Shaping a nanobody against a phage head-tail connector protein

The target is a phage gp6-like head-tail connector protein from Paracoccus. The nanobody's site on it is a largely helical surface, together with the N-terminus and nearby loops.

Target sequence: MIISLGEMRDDLRVTSDAEDAQILSYMQAAQSMIEGWIGRPVYRSIEDLPLVGAPDYDPYQIVADGAIVVALKKLVNSMYDEERGASGSTSEDAVPPASVRALLARYRVFYRLPVVPISGVL

Starting nanobody: QVQLVESGGGLVQAGGSLRLSCAASGFTVSKYLMAWFRRAPGKEREFVAYIASTSGSTEYTDSVKGRFTISRDHAKNTVSLQMNSLRPEDTAVYYCAKYSPNAPSNSVYWGQGTRVTVSA

Predicted complex (target, then binder):
Amino acid sequence: MIISLGEMRDDLRVTSDAEDAQILSYMQAAQSMIEGWIGRPVYRSIEDLPLVGAPDYDPYQIVADGAIVVALKKLVNSMYDEERGASGSTSEDAVPPASVRALLARYRVFYRLPVVPISGVL
Amino acid sequence: QVQLVESGGGLVQAGGSLRLSCAASGFTVSKYLMAWFRRAPGKEREFVAYIASTSGSTEYTDSVKGRFTISRDHAKNTVSLQMNSLRPEDTAVYYCAKYSPNAPSNSVYWGQGTRVTVSA
């Protein structure tokens, strides 16, 4: 995950670990939405990045920065509030909220270039 | 059908070690975020550790960092929790959990749990 479960609890201002299983579920869904929107897999740190040649390597893979972390926190807050009956947010749209989209705009990949195979023994 | 079967619990003295195992069937462990949670007597279920689906990156609750190690075995389709330097406060029922990505309503599958008792 891009941030720790403890960090996410702190952001939600939750003082108990009773909802940890559900919060971890929201964090996974939020990361999936971000990756789908920007068209890129996102990793917590450079040590987590797949190496070139690995099965899960993606030439558009990135490490999360502060803007991506804030985007994740906003999405998780929205999911947390919605499931507790809070109003003021709709999850009916197929796109992230406008505030999240503004944070992610610079990272979006709209068009992928074909990967040309090159021997690693060059 | 998804099934999670935990094993390896028991009674151990403080400072001892146990290895918990979670045998999974009906899915491939490496494709999903897998987690260990625990419930101590009179407490709510709390997070212990997870291993991420793609990167294999791990996170631990602070009280177990440096003592517990989560791992997965691709060939056996299992998730394990190696527990070293056990303390009486680690006494709990330990649960294996599978997280389904992108599943809106059915995101967590739980095992039956395995009991760990750490005596002083």
């Amino acid at each position: 995950m891009i941030i720790s479960l403890g960090e996410m609890r702190d952001d939600l201002r939750v003082t108990s670990d009773a909802e940890d299983a559900q919060i971890l579920s929201y964090m996974q869904a939020a990361q999936s939405m971000i990756e789908g929107w920007i068209g890129r897999p996102v990793y917590r740190s450079i040590e987590d990045l797949p190496l070139v040649g690995a099965p899960d390597y993606d030439p558009y893979q990135i490490v999360a920065d502060g803007a991506i972390v804030v985007a994740l926190k906003k999405l998780v807050n929205s999911m947390y509030d919605e499931e507790r009956g809070a109003s003021g947010s709709t999850s009916e749209d197929a796109v992230p909220p406008a505030s999240v989209r503004a944070l992610l705009a610079r990272y979006r990949v709209f068009y992928r270039l074909p990967v040309v195979p090159i021997s690693g023994v060059l | 059908q998804v099934q999670l079967v935990e094993s390896g619990g028991g009674l151990v003295q403080a400072g001892g070690s146990l290895r918990l195992s979670c045998a999974a069937s009906g899915f491939t462990v490496s494709k999903y975020l897998m987690a260990w949670f625990r419930r101590a007597p009179g407490k709510e279920r709390e997070f212990v550790a997870y291993i991420a689906s793609t990167s294999g990156s791990t996170e631990y609750t602070d009280s177990v960092k440096g003592r517990f190690t989560i791992s997965r075995d691709h060939a056996k389709n299992t998730v394990s929790l190696q527990m070293n330097s056990l303390r009486p406060e680690d006494t709990a029922v330990y649960y294996c959990a599978k997280y389904s990505p992108n599943a809106p309503s059915n995101s967590v599958y739980w095992g039956q749990g395995t009991r760990v008792t750490v005596s002083a």

All structures and outcomes here are computed from models of the binding interface, not measured. Each variant is built on, and compared with, the template, meaning the best design so far. Residues belong to the nanobody unless called the target's, and numbering is sequential along each chain.

What does E59F+P101Y do to the starting design? It is predicted to be deleterious. In the template, E59 of CDR2 lies against target S4 and hydrogen-bonds to the backbone of target L5, while P101 of CDR3 grazes target Q28. Phenylalanine cannot make that bond, which may matter, but the variant has no reliable modelled placement from which to read new contacts.

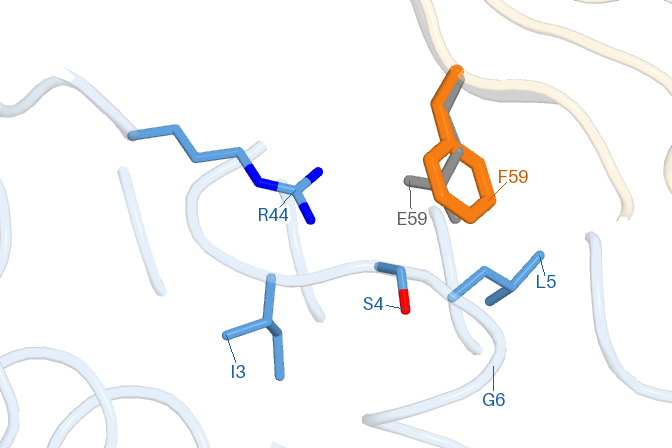
E59F near target S4, L5 and G6, with the old side chain gray, the new one orange and target residues blue. These views use one predicted model apiece and draw its polar contacts as dashes; the text counts only contacts that most of the models share.

How does Y50M+S107T compare? It is expected to be a weaker binder. Y50 of CDR2 rests on target M1 and L24, and S107 of CDR3 hydrogen-bonds to target S25. Methionine gives up the broad ring, while threonine keeps a hydroxyl but adds a methyl group. The variant's position is uncertain, and either change could be responsible.

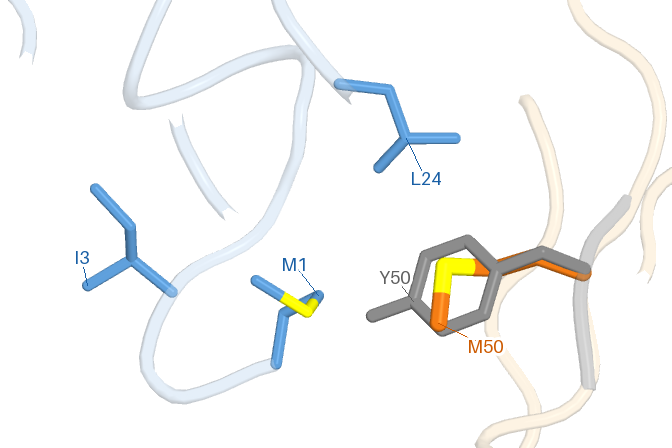
Y50M beside target M1, I3 and L24.

What follows from A103P+P104G in CDR3? The pair is predicted to be beneficial, and the variant becomes the template. Neither old residue touches the target steadily. Now P103 sits against target A29, although G104 makes no steady contact and N102 loses its hydrogen bond to target S32. Shifting the rigid proline and adding a flexible glycine may reshape the loop to suit the helix.

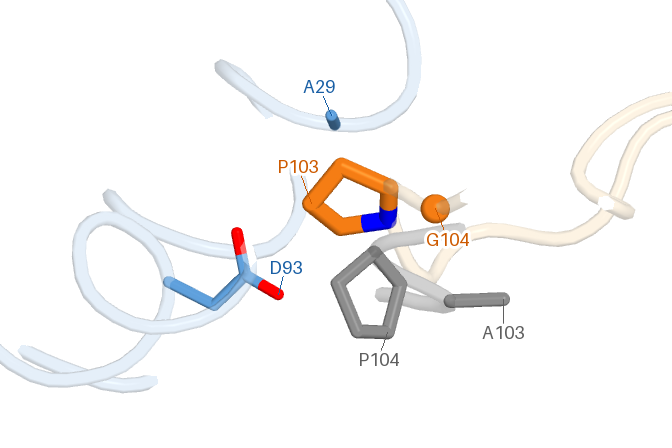
A103P+P104G with target A29 and D93.

How does L33T+Y50F+S107R fare? It is expected to be a much weaker binder. L33 of CDR1 normally nestles among target M1, L24 and Q28, and threonine offers less nonpolar surface there. Y50 also loses its hydroxyl, and a long, charged arginine replaces the serine bonded to target S25. No dependable complex emerges, and these effects cannot be separated.

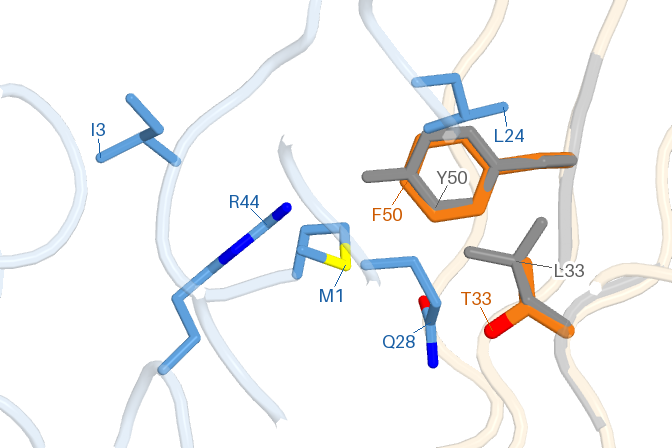
L33T+Y50F near target M1, L24 and Q28.

What about Y50L+T54V+S100F+V108Y? This set is predicted to be strongly deleterious. It removes the ring over target M1 and L24, makes the residue beside target D56 nonpolar, and puts large aromatics where S100 and V108 only brush target Q28 and S25. Lost packing or crowding is plausible, though the model cannot place the variant with confidence.

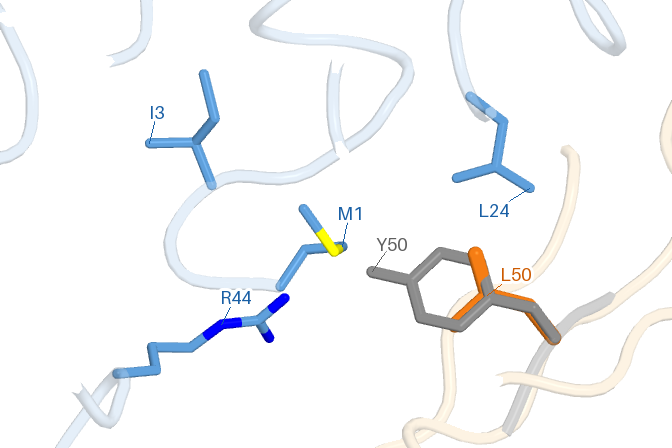
Y50L with target M1, I3, L24 and R44.

What is the effect of L33F+Y50F+P103L+S107V? Predicted binding is much weaker. All four positions touch the target in the template, but their new contacts are unresolved. Phenylalanine may be too large at 33, leucine releases proline's constraint on the loop, and valine cannot hydrogen-bond to target S25 through its side chain.

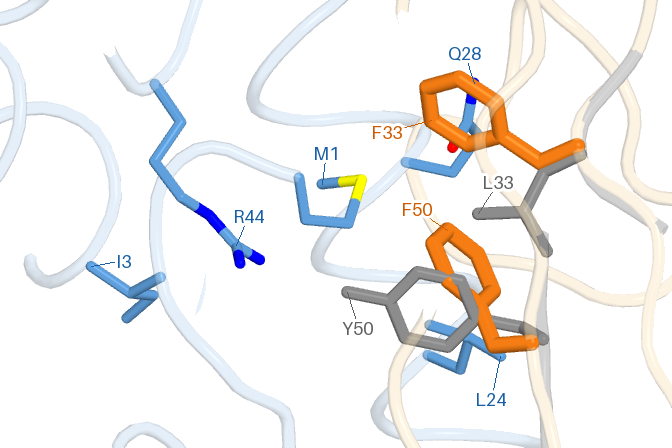
L33F+Y50F beside target M1, L24 and Q28.

What does Y99F do on its own? It gives what is expected to be a stronger binder, and is carried forward. Y99 of CDR3 contacts target L24 and S25 and hydrogen-bonds to the backbone of target A21. F99 gives up the bond and packs against all three, while S55 loses a contact with target D48. This stretch of helix apparently suits the ring better without its hydroxyl, a group that is costly to bury.

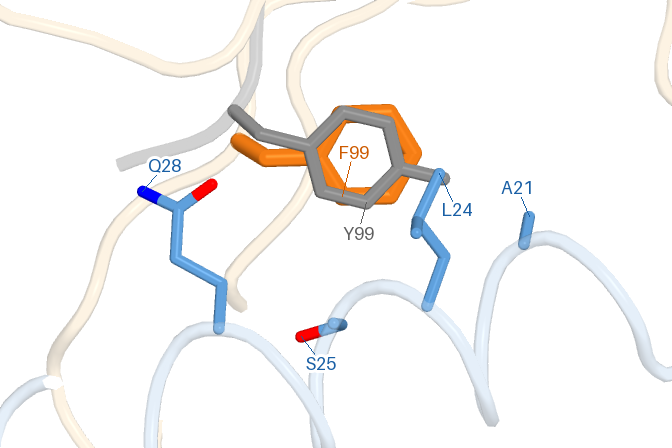
Y99F against target A21, L24, S25 and Q28.

And N102Y? It is predicted to be neutral, so the template stays. Neither side chain holds a steady contact with the target, which probably explains why the extra ring adds nothing.

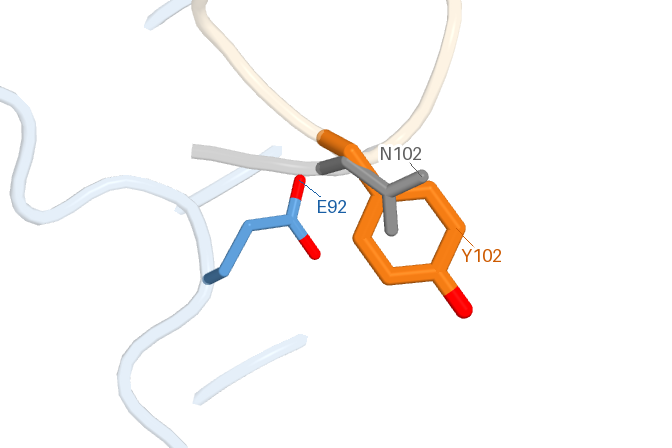
N102Y with target E92.

Where does Y50H+F99S+P103V lead? The result is expected to be a far weaker binder. Y50 and F99 both cover target L24, and P103 now leans on target M33. Smaller, more polar residues at 50 and 99 would plausibly uncover that leucine, and valine may alter the loop, but no trustworthy arrangement is available to confirm it.

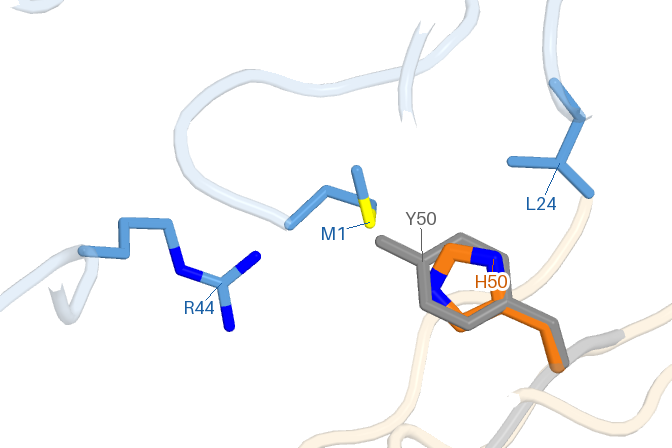
Y50H near target M1, L24 and R44.

How does the isomer swap L33I turn out? It is predicted to be deleterious. I33 keeps target M1 and Q28 but loses target L24. A new hydrogen bond from its backbone to target Q28, and a contact between T54 and target Y43, do not compensate. Leucine branches farther from the backbone, and that shape seems to fit this patch better.

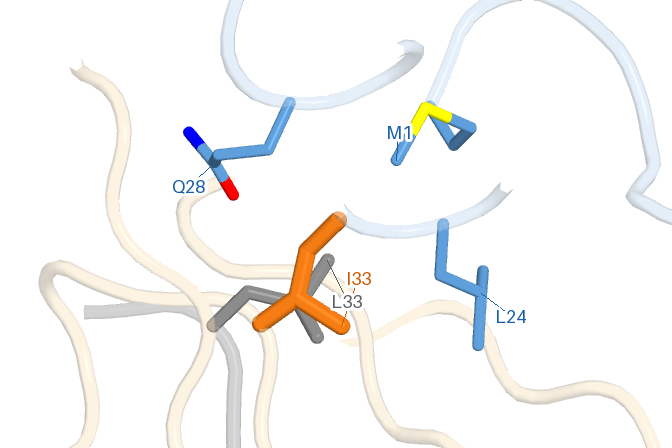
L33I among target M1, L24 and Q28.

What comes of A52M in CDR2? Predicted binding is about unchanged, and the substitution is not kept. M52 packs against target M1, which alanine hardly reaches, but L33 loses its own contact with that residue. One contact appears simply to replace another.

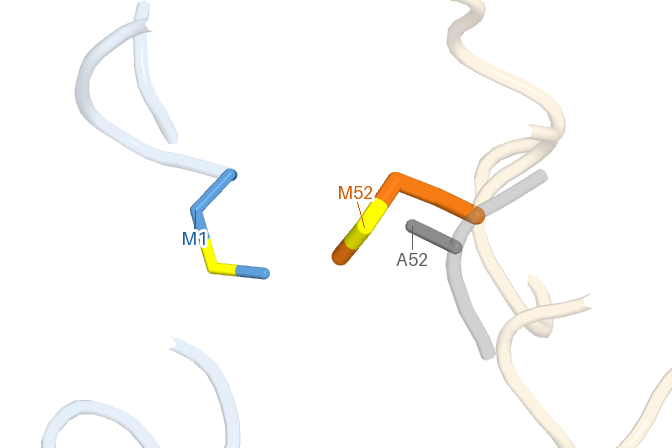
A52M beside target M1.

How does Y50V+A52M+S57D+S107M perform? It is predicted to be highly deleterious. Valine removes the ring from target M1 and L24, aspartate brings a like charge near target D48, and methionine removes the hydroxyl at 107, the partner of target S25. The new geometry is uncertain, but since A52M alone is neutral, suspicion falls on the other three or on the combination.

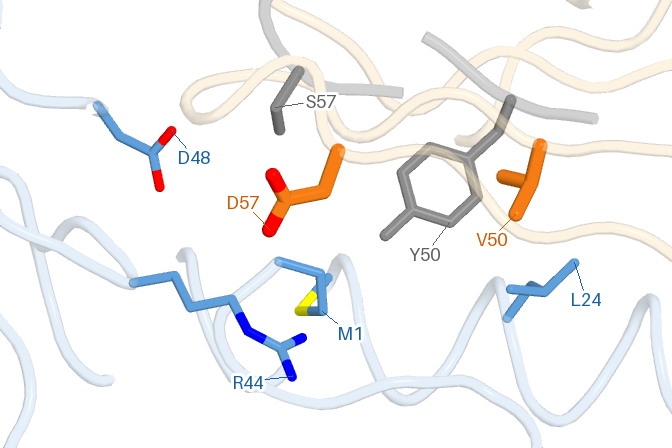
Y50V+S57D with target M1, L24, R44 and D48.

What happens with E59Q+F99K+V108L? A much weaker binder is expected. Lysine puts a charge where F99 covers target A21, L24 and S25, a likely mismatch. However, the residue bonded to target L5 also changes, as does the light contact at 108, and without a settled binding mode the cause stays open.

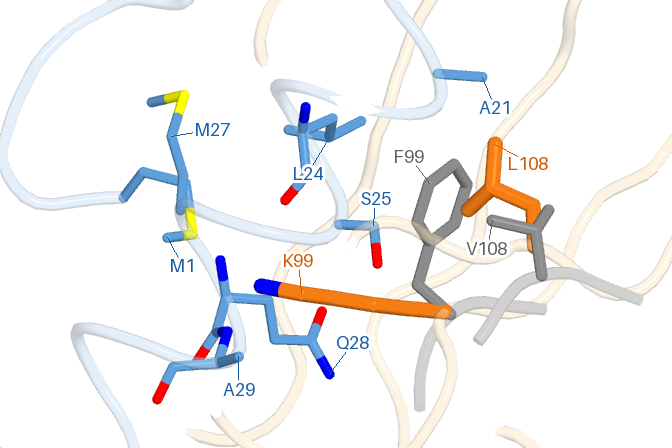
F99K+V108L near target A21, L24 and S25.

What does L33W+P101W bring? The pair is predicted to be severely deleterious. L33 and P101 both already touch target Q28, so two tryptophans may overfill the space along the helix. The model gives no firm picture of their contacts.

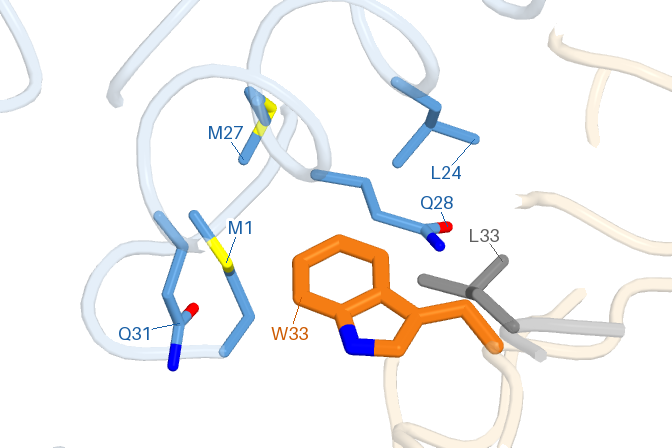
L33W with target M1, L24, M27, Q28 and Q31.

How does T54G+P101L+V108I compare? It is expected to be a stronger binder and takes over as the template. I108 settles against target A21 and S25, which valine only skims. L101 keeps the contact with target Q28, while G54 retains a faint touch on target D56 and loses one on target Y43. Isoleucine's extra carbon is a plausible contributor, though no variant isolates it.

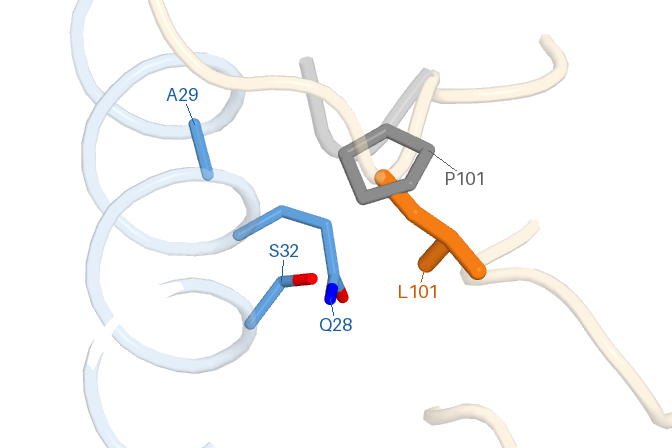
P101L beside target Q28, A29 and S32.

What results from Y32H+L101P+S105D+N106V? The set is predicted to be beneficial and is kept. Unlike N106, V106 engages the target, touching its Y26 and S89 and making a backbone hydrogen bond to its S25. The restored P101 trades contact with target Q28 for a backbone hydrogen bond to target S32. P103 also gains target S32, and G104 bonds backbone to backbone with target A29. D105 makes only glancing contacts, and H32, like Y32, makes no steady ones. CDR3 as a whole seems to fit the helix more closely, with no single substitution shown to be responsible.

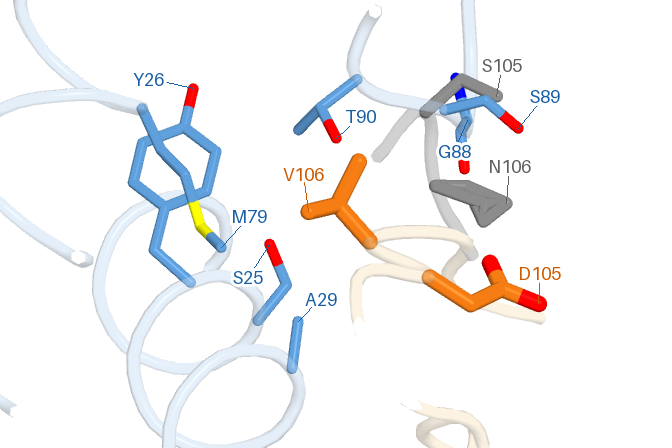
S105D+N106V near target S25, Y26, A29 and S89.

This last variant is the best overall. It carries Y32H+T54G+Y99F+A103P+P104G+S105D+N106V+V108I, has a confidently modelled interface, and is expected to be a much stronger binder than the starting design.

Final nanobody: QVQLVESGGGLVQAGGSLRLSCAASGFTVSKHLMAWFRRAPGKEREFVAYIASGSGSTEYTDSVKGRFTISRDHAKNTVSLQMNSLRPEDTAVYYCAKFSPNPGDVSIYWGQGTRVTVSA

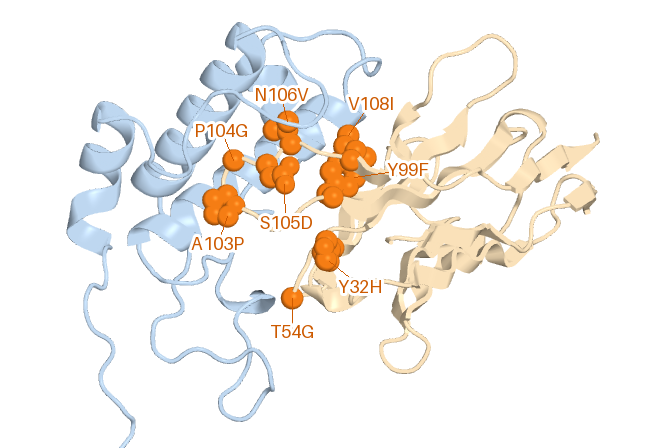
The final complex, with the target pale blue, the nanobody pale orange and side chains that differ from the start as orange spheres.

The predictions favor a binder that covers target M1, A21 and L24 with well-fitted nonpolar groups: leucine at 33, phenylalanine at 99 and probably isoleucine at 108. They also support keeping Y50 over target M1 and L24, and E59 as a hydrogen-bond partner for the backbone of target L5, although neither is changed alone. Framework residues F37, F47 and W110, never varied, add packing around target L5, D20 and A21. In CDR3, the favored loop has P101, P103, G104 and V106, pairing compact side chains with backbone hydrogen bonds to target S25, A29 and S32. The predictions disfavor combinations that shrink or charge the central nonpolar contacts or add bulky aromatics near target Q28, and they show no gain from a larger side chain that misses the target or merely displaces a neighbor.